# Design review: a nanobody against ClpS

The target is ClpS from Pseudomonadota, the adapter protein that delivers substrates to the ATP-dependent Clp protease.

Target sequence: MSVQPVEHIEPQAAETELKPPPLFKVLLLNDDFTPMDFVVEVLQRFFHMNTERAVAIMLKVHHEGMAVCGVYPKDIAATKVAQVTEFARKNGHPLACTMEEA

Starting nanobody (VHH, 122 residues): QVQLVESGGGSVQPGGSLRLSCVVSGYTISNLATGWFRQVPGKGLEWVSGISGRNGRTYYADSVKGRFTISQDNAKNTVYLQMNSLKPEDTAMYYCAAREAGGFRDYPLDYWGKGTQVTVSS

Predicted complex (target, then binder):
Amino acid sequence: MSVQPVEHIEPQAAETELKPPPLFKVLLLNDDFTPMDFVVEVLQRFFHMNTERAVAIMLKVHHEGMAVCGVYPKDIAATKVAQVTEFARKNGHPLACTMEEA
Amino acid sequence: QVQLVESGGGSVQPGGSLRLSCVVSGYTISNLATGWFRQVPGKGLEWVSGISGRNGRTYYADSVKGRFTISQDNAKNTVYLQMNSLKPEDTAMYYCAAREAGGFRDYPLDYWGKGTQVTVSS
Repeated sequence: MSVQPVEHIEPQAAETELKPPPLFKVLLLNDDFTPMDFVVEVLQRFFHMNTERAVAIMLKVHHEGMAVCGVYPKDIAATKVAQVTEFARKNGHPLACTMEEA
Repeated sequence: QVQLVESGGGSVQPGGSLRLSCVVSGYTISNLATGWFRQVPGKGLEWVSGISGRNGRTYYADSVKGRFTISQDNAKNTVYLQMNSLKPEDTAMYYCAAREAGGFRDYPLDYWGKGTQVTVSS
């Protein structure tokens, strides 16, 4: 009784060392009170989309209930969520912005 | 032909409660996004709360969250705003307004009531 087989599961550590850092999707959610042009402005200002792209993503949220606006490292995604949320509330809109691991 | 009639306004002391009603005729509220707006004289219109008739989701401005509750009764075609813990800064003319539910809006709200006054003072 000389070997601890449990100590040989180091492959899990090696496997995690090969994984890229986790990325997070930033999502906008539909509602019935936020103006369409405000959503376009949010996408242009905080996600740096041109007008054509911003309108396309806004319409996707409008028709499908949600859309991914970008994919970022955790700290950047959290900053985007906070910035969008603060901007929407300051302007009196209930627009929801969330993040989830990609 | 679509009409929104507010009622339930009045005077109340700070910390008091009121329930506003918005009776809708000419359209079913289950197909509307209905909201409450308020205006203090000399200031712009402020959105207060909203409810989507098609999915029942509710929304609140930060200034009223936790104190106000929006609800609807489809049988009476009526939207309510229960206002608790009222403060002097809640003093305003309150308007019910609505549009067809359908996601982000591209127009001003289509239907407006005449308003009901809420006054919170000692």

Every structure and binding outcome here is computed by a predictive model, and none is measured. Residues are numbered sequentially along each chain, without an antibody numbering scheme.

The starting design sits with CDR3 against the target's N30–P35 loop. Binder F104 occupies a pocket lined by that loop and by target M36, V39, M58, V61, H62 and L95, while binder R105 hydrogen-bonds along the target's backbone. Target D32 draws polar contacts from binder S52, R54, R99, G102 and G103, and target F33 lies against binder A33 and Y59. From the framework, W47 rests on target G92 and P94, and D62 on target R89.

## Around target D32 and F33

The first candidate, R54K in CDR2, is by the model's reckoning about as good a binder as the starting design, which remains the baseline. The arginine forms a salt bridge with target D32, whereas the lysine keeps the charge but finds no lasting partner. That bridge therefore seems to contribute little.

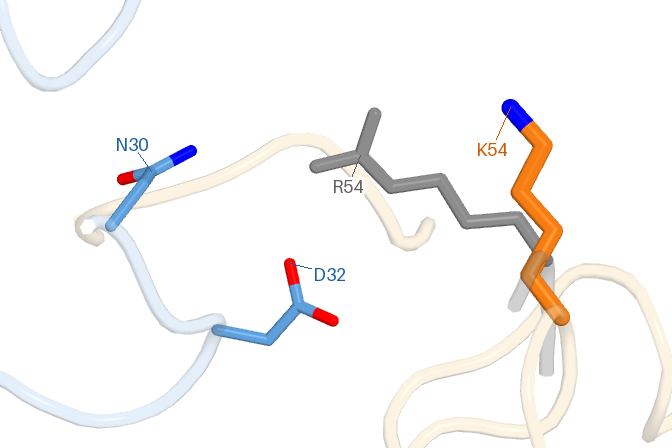
R54K beside target N30 and D32, with the old side chain in gray, the new one in orange and target residues in blue. Each close-up shows one of several predicted models, with close polar atoms joined by dashes; the description keeps to bonds found in a majority of the models.

As a result of G103R in CDR3, predicted affinity falls. The glycine hydrogen-bonds to target D32 through its backbone, and with arginine there the model cannot place the nanobody reliably. This turn of the loop may have little room for a side chain.

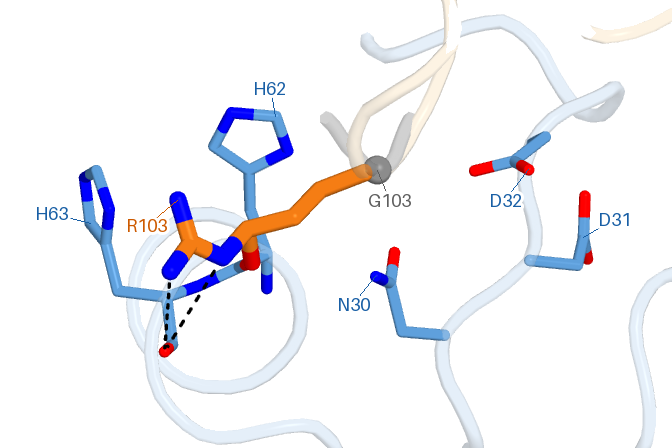
G103R among target N30, D31, D32, H62 and H63.

With L109F in CDR3, the target is expected to be held far more tightly. The leucine makes no consistent contact, but the phenylalanine lies against target F33, plausibly because its larger ring reaches far enough for aromatic packing. The salt bridge from binder R54 to target D32 disappears, again suggesting that it is dispensable. L109F enters the baseline.

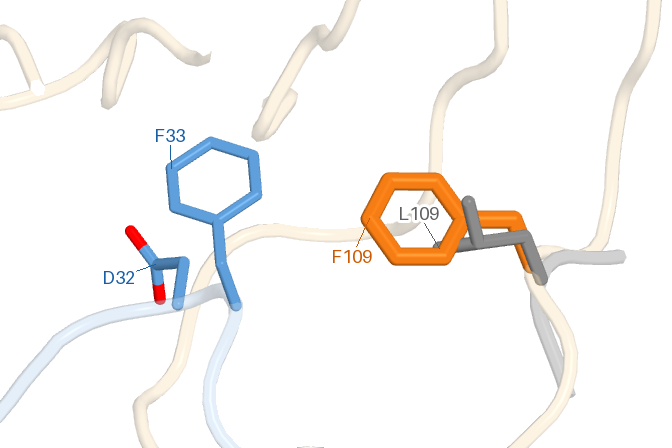
L109F with target D32 and F33.

The model rates T34I/S52N, in CDR1 and CDR2, a stronger binder than the baseline. Binder position 34 only grazes target F33 with either side chain, and N52 hydrogen-bonds to target D32 as the serine does. Binder W47 gains packing against target F33, which may reflect a snugger seating, but neither mutation can be credited alone. Both are carried forward.

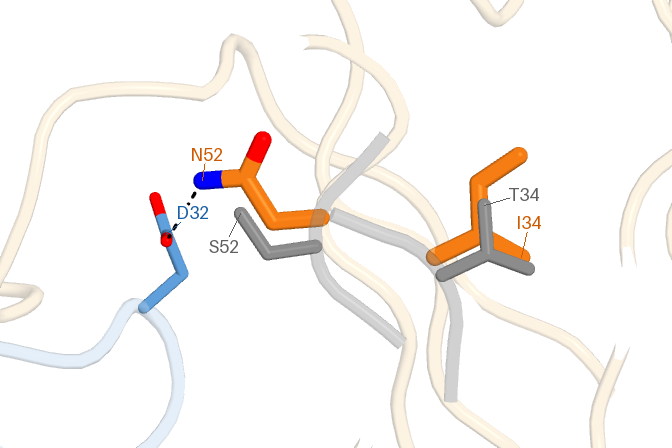
Binder mutations S52N and T34I, with target D32.

I34T/F109L/D110S brings a large loss of predicted affinity. Binder position 34 still only brushes target F33, and position 110 has no stable contact as aspartate or serine. The visible difference is that L109 gives up the packing on target F33. That is the likeliest cause, though this candidate does not isolate it.

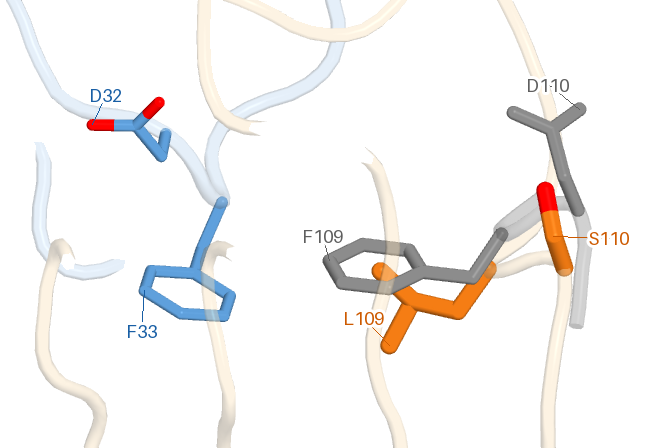
F109L and D110S near target D32 and F33.

## The pocket and its flanks

Should A33L/F104Y be adopted, the predicted hold on the target would be far weaker. In the baseline, binder A33 sits against target D32 and F33, and F104 fills the largely nonpolar pocket. The variant has no dependable pose. Extra bulk at position 33 or a buried hydroxyl at 104 could each be responsible.

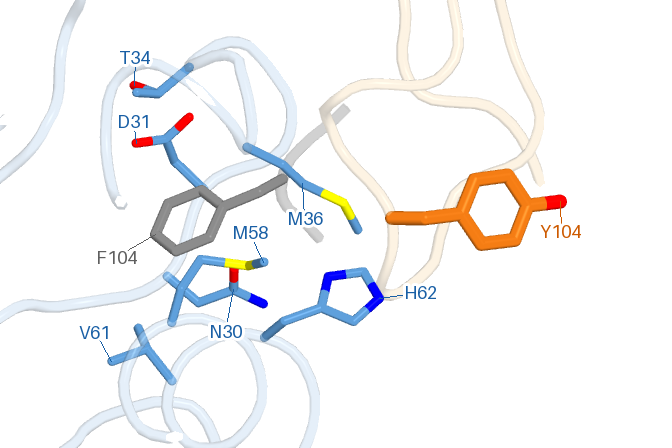
F104Y laid onto the baseline pose, among target N30, D31, T34, M36, M58, V61 and H62.

F109Y is modelled as a weaker binder than the baseline. Both rings pack against target F33, so the contacts do not explain the difference. One possibility is that the added hydroxyl sheds water without finding a hydrogen-bond partner in return.

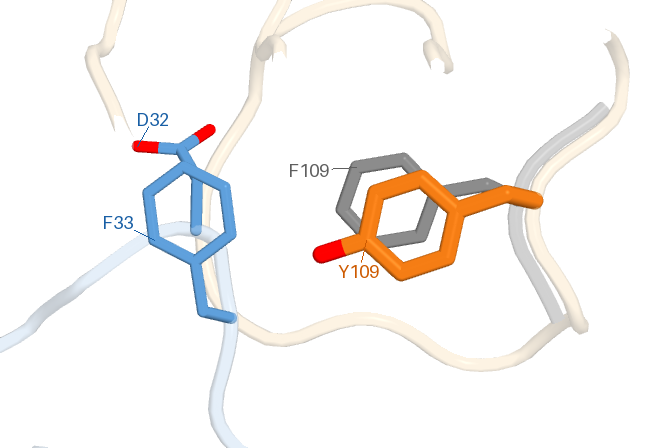
F109Y beside target D32 and F33.

With A101N/D106L/F109R, all in CDR3, computed affinity drops sharply, and the model settles on no clear binding mode. In the baseline, A101 and D106 only skim target D32 and M36, respectively, while F109 packs against target F33. Trading that ring for a charged side chain is a reasonable suspect, but the other mutations may share the blame.

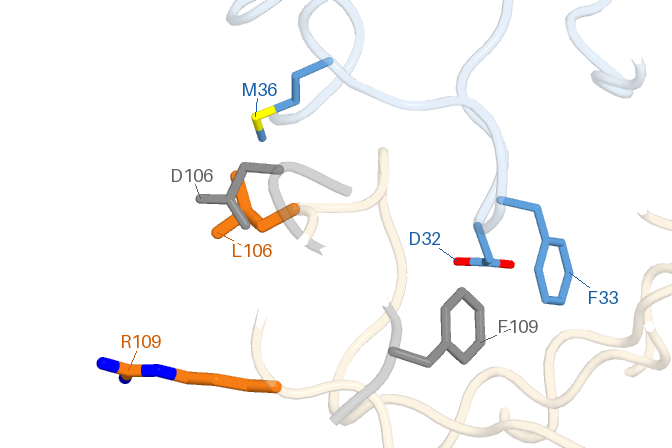
D106L and F109R with target D32, F33 and M36.

Under I51V/G102Q/F104W, the target is predicted to be held much more weakly. Binder position 51 stays at the fringe of target F33. Q102 keeps the backbone hydrogen bond to target D32 but lacks the one that glycine makes to target H62 in this baseline. The tryptophan stays in the pocket, reaching target L29 and adding hydrogen bonds to N30 and D31, yet it loses the packing on target M36 and the backbone bond to H62. The larger ring may shift the loop's seating, although its effect cannot be separated from the others.

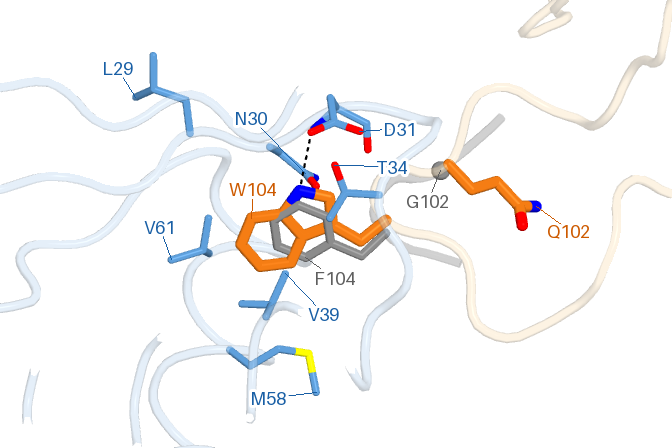
F104W and G102Q with target L29, N30, D31, T34, V39, M58 and V61.

By the model's estimate, F104K is a far weaker binder than the baseline. The phenylalanine packs among target M36, V39, M58, V61 and L95 while its backbone bonds to target N30, D31 and H62. With lysine, no trustworthy pose emerges. A flexible, charged chain is probably a poor substitute for a flat ring between these nonpolar walls.

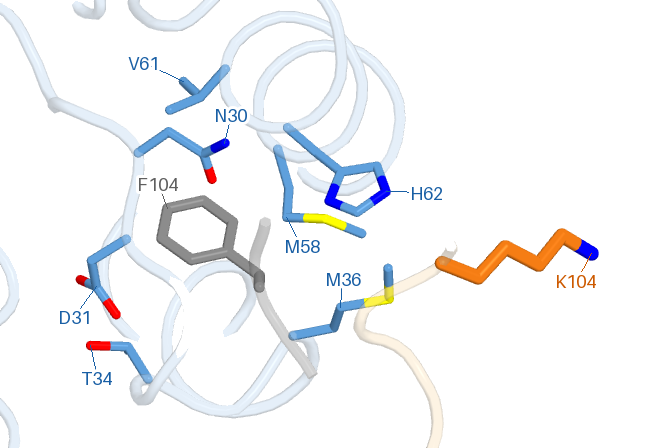
F104K laid onto the baseline pose, with target N30, D31, T34, M36, M58, V61 and H62.

As a result of G35P/F104L, much of the predicted affinity is lost. The leucine preserves the backbone hydrogen bonds at position 104 but no longer packs against target N30, D31, M36 or L95, suggesting an underfilled pocket. In CDR1, the proline presses on target F33, which the glycine hardly reaches, while binder W47 and F109 both lose contact with that ring. Either disturbance could account for the result.

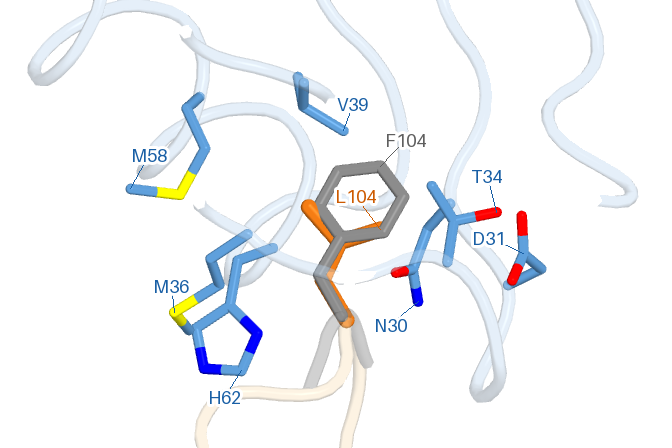
F104L among target N30, D31, T34, M36, V39, M58 and H62.

## CDR1 and CDR3 along the target loop

With A33L alone, the expected grip on the target is far looser. Like alanine, the leucine contacts target D32 and F33, but the surrounding network rearranges. Binder Y59 gains packing and hydrogen bonds with target D32, while binder R99 loses its salt bridge and G102 its backbone bond to that residue. The added bulk seems to displace the aspartate from its CDR3 partners.

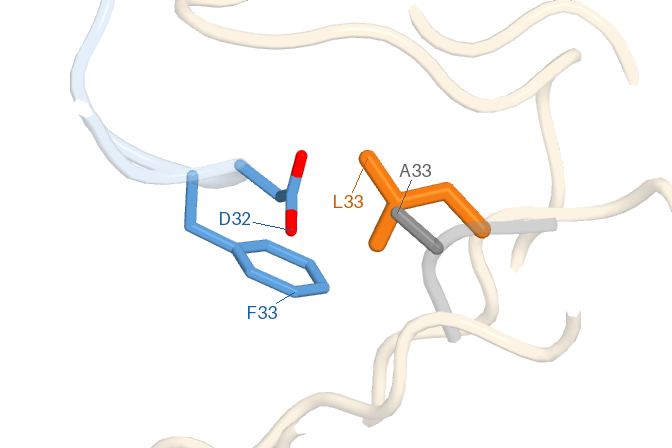
A33L against target D32 and F33.

The I34V/F104Y/F109L candidate comes out of the model as a much weaker binder than the baseline, with no reliable placement. Binder I34 is marginal to the interface, but the other mutations add a hydroxyl to the pocket ring and remove the ring that meets target F33. Tyrosine at 104 again appears alongside other changes, so its own cost is unknown.

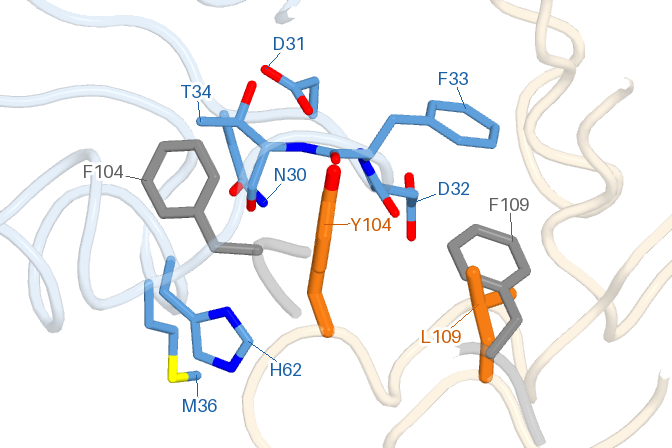
F104Y and F109L laid onto the baseline pose, with target N30, D31, D32, F33, T34, M36 and H62.

G103H causes a steep fall in computed affinity. The histidine leans on target H62, but the glycine's backbone bond to target D32 is gone, as is the bond from the backbone of binder F104 to target H62. Together with G103R, this suggests that a bulky side chain here prevents the close approach those bonds need.

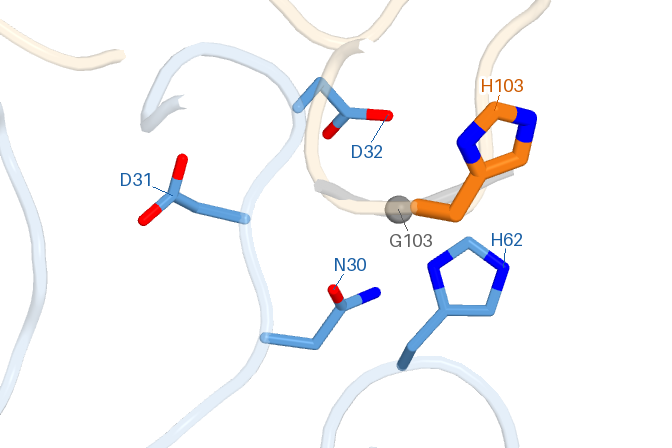
G103H with target N30, D31, D32 and H62.

Should the single reversion F109L be made, the target is predicted to be held far more weakly. The packing on target F33 vanishes and the leucine offers no steady replacement. This mirrors L109F and shows that the reversion alone suffices for a large modelled loss, like those of the two combinations containing it.

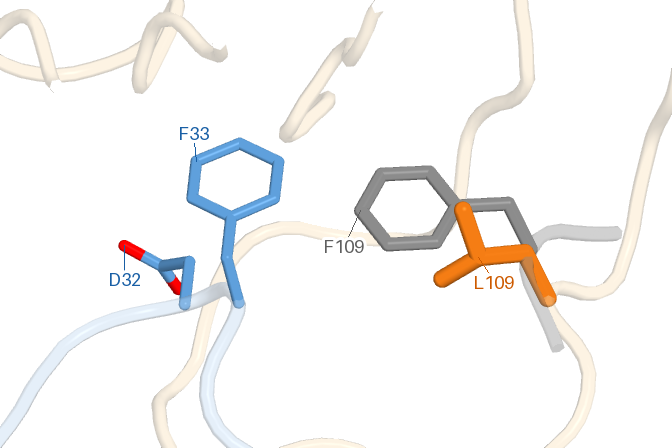
F109L near target D32 and F33.

## Target M36 and the D32 side of the loop

The model judges T28S/D106E/Y107G a stronger binder than the baseline. Binder positions 28 and 107 have no persistent target contact before or after. At 106, the aspartate only grazes target M36, whereas the glutamate packs against it, plausibly through the reach of its extra methylene. Glycine at 107 could also alter how CDR3 bends, so the credit stays with the group. All three mutations join the baseline.

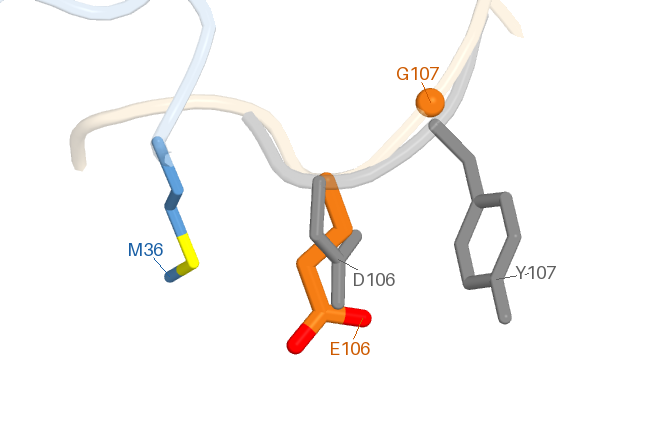
D106E and Y107G with target M36.

With G102R, predicted affinity is essentially neither gained nor lost, and the baseline keeps its glycine. The arginine retains the backbone hydrogen bond to target D32 and makes one to target H62, which the current baseline lacks. Its side chain adds no contact and may simply point away from the target.

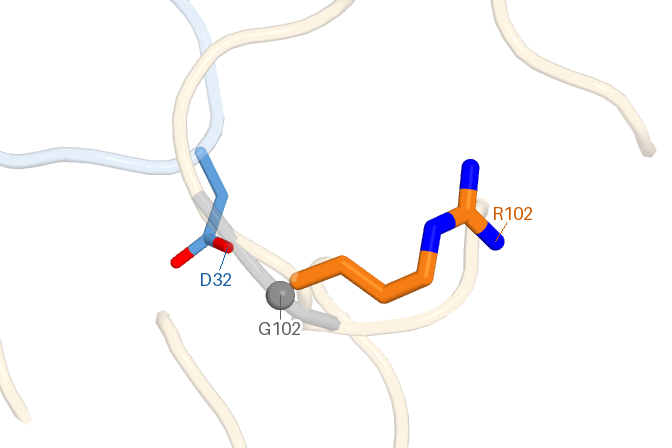
G102R beside target D32.

If A33Y is introduced, the modelled hold on the target becomes far weaker. The alanine's methyl fits against target D32 and F33, while the tyrosine variant yields no convincing pose. As with leucine, the likely problem is too much bulk in a tight space.

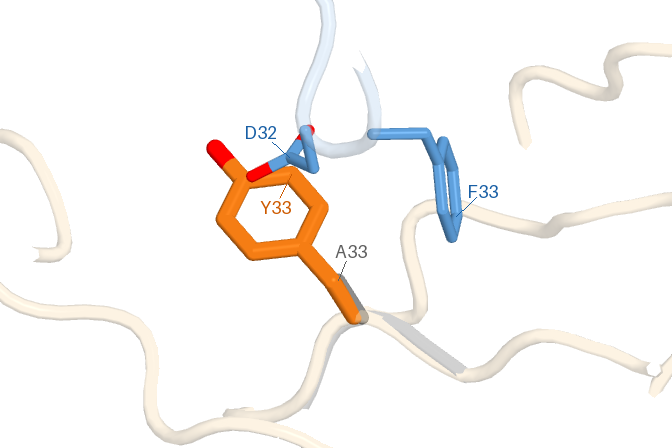
A33Y laid onto the baseline pose, with target D32 and F33.

## The whole interface

The best design is T28S/T34I/S52N/D106E/Y107G/L109F. It is predicted to bind far better than the starting nanobody, and its interface is modelled with confidence.

Final sequence: QVQLVESGGGSVQPGGSLRLSCVVSGYSISNLAIGWFRQVPGKGLEWVSGINGRNGRTYYADSVKGRFTISQDNAKNTVYLQMNSLKPEDTAMYYCAAREAGGFREGPFDYWGKGTQVTVSS

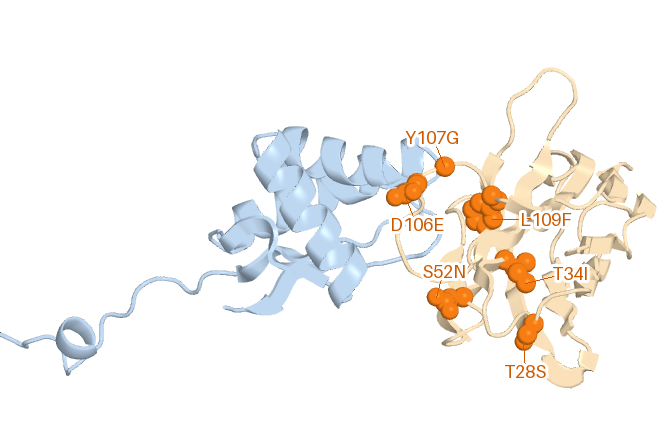
The final complex, with the target in pale blue, the binder in pale orange and side chains that differ from the start as orange spheres.

The predictions favor phenylalanine at two binder positions: 104 in the nonpolar pocket and 109 against target F33. At 104, lysine is strongly disfavored, while leucine, tyrosine and tryptophan fare badly in combinations that leave their own effects unresolved. At 109, tyrosine is worse and leucine far worse.

Around these anchors, the model prefers alanine at binder position 33 and glycine at 103, apparently so that the CDR3 backbone from 102 to 105 can hydrogen-bond closely to the target. Target D32 has polar partners in binder N52 and R99, and target F33 and P94 have aromatic ones in W47 and Y59. At the edges, binder E106 packs against target M36 and binder D62 forms a salt bridge with target R89, although binder K65 puts a like charge nearby. Binder positions 54 and 102 tolerate lysine and arginine, respectively, without predicted benefit.

The changes to avoid, on these predictions, are added bulk at binder positions 33 and 103, a charged side chain in the pocket, and loss of the nonpolar ring at 109.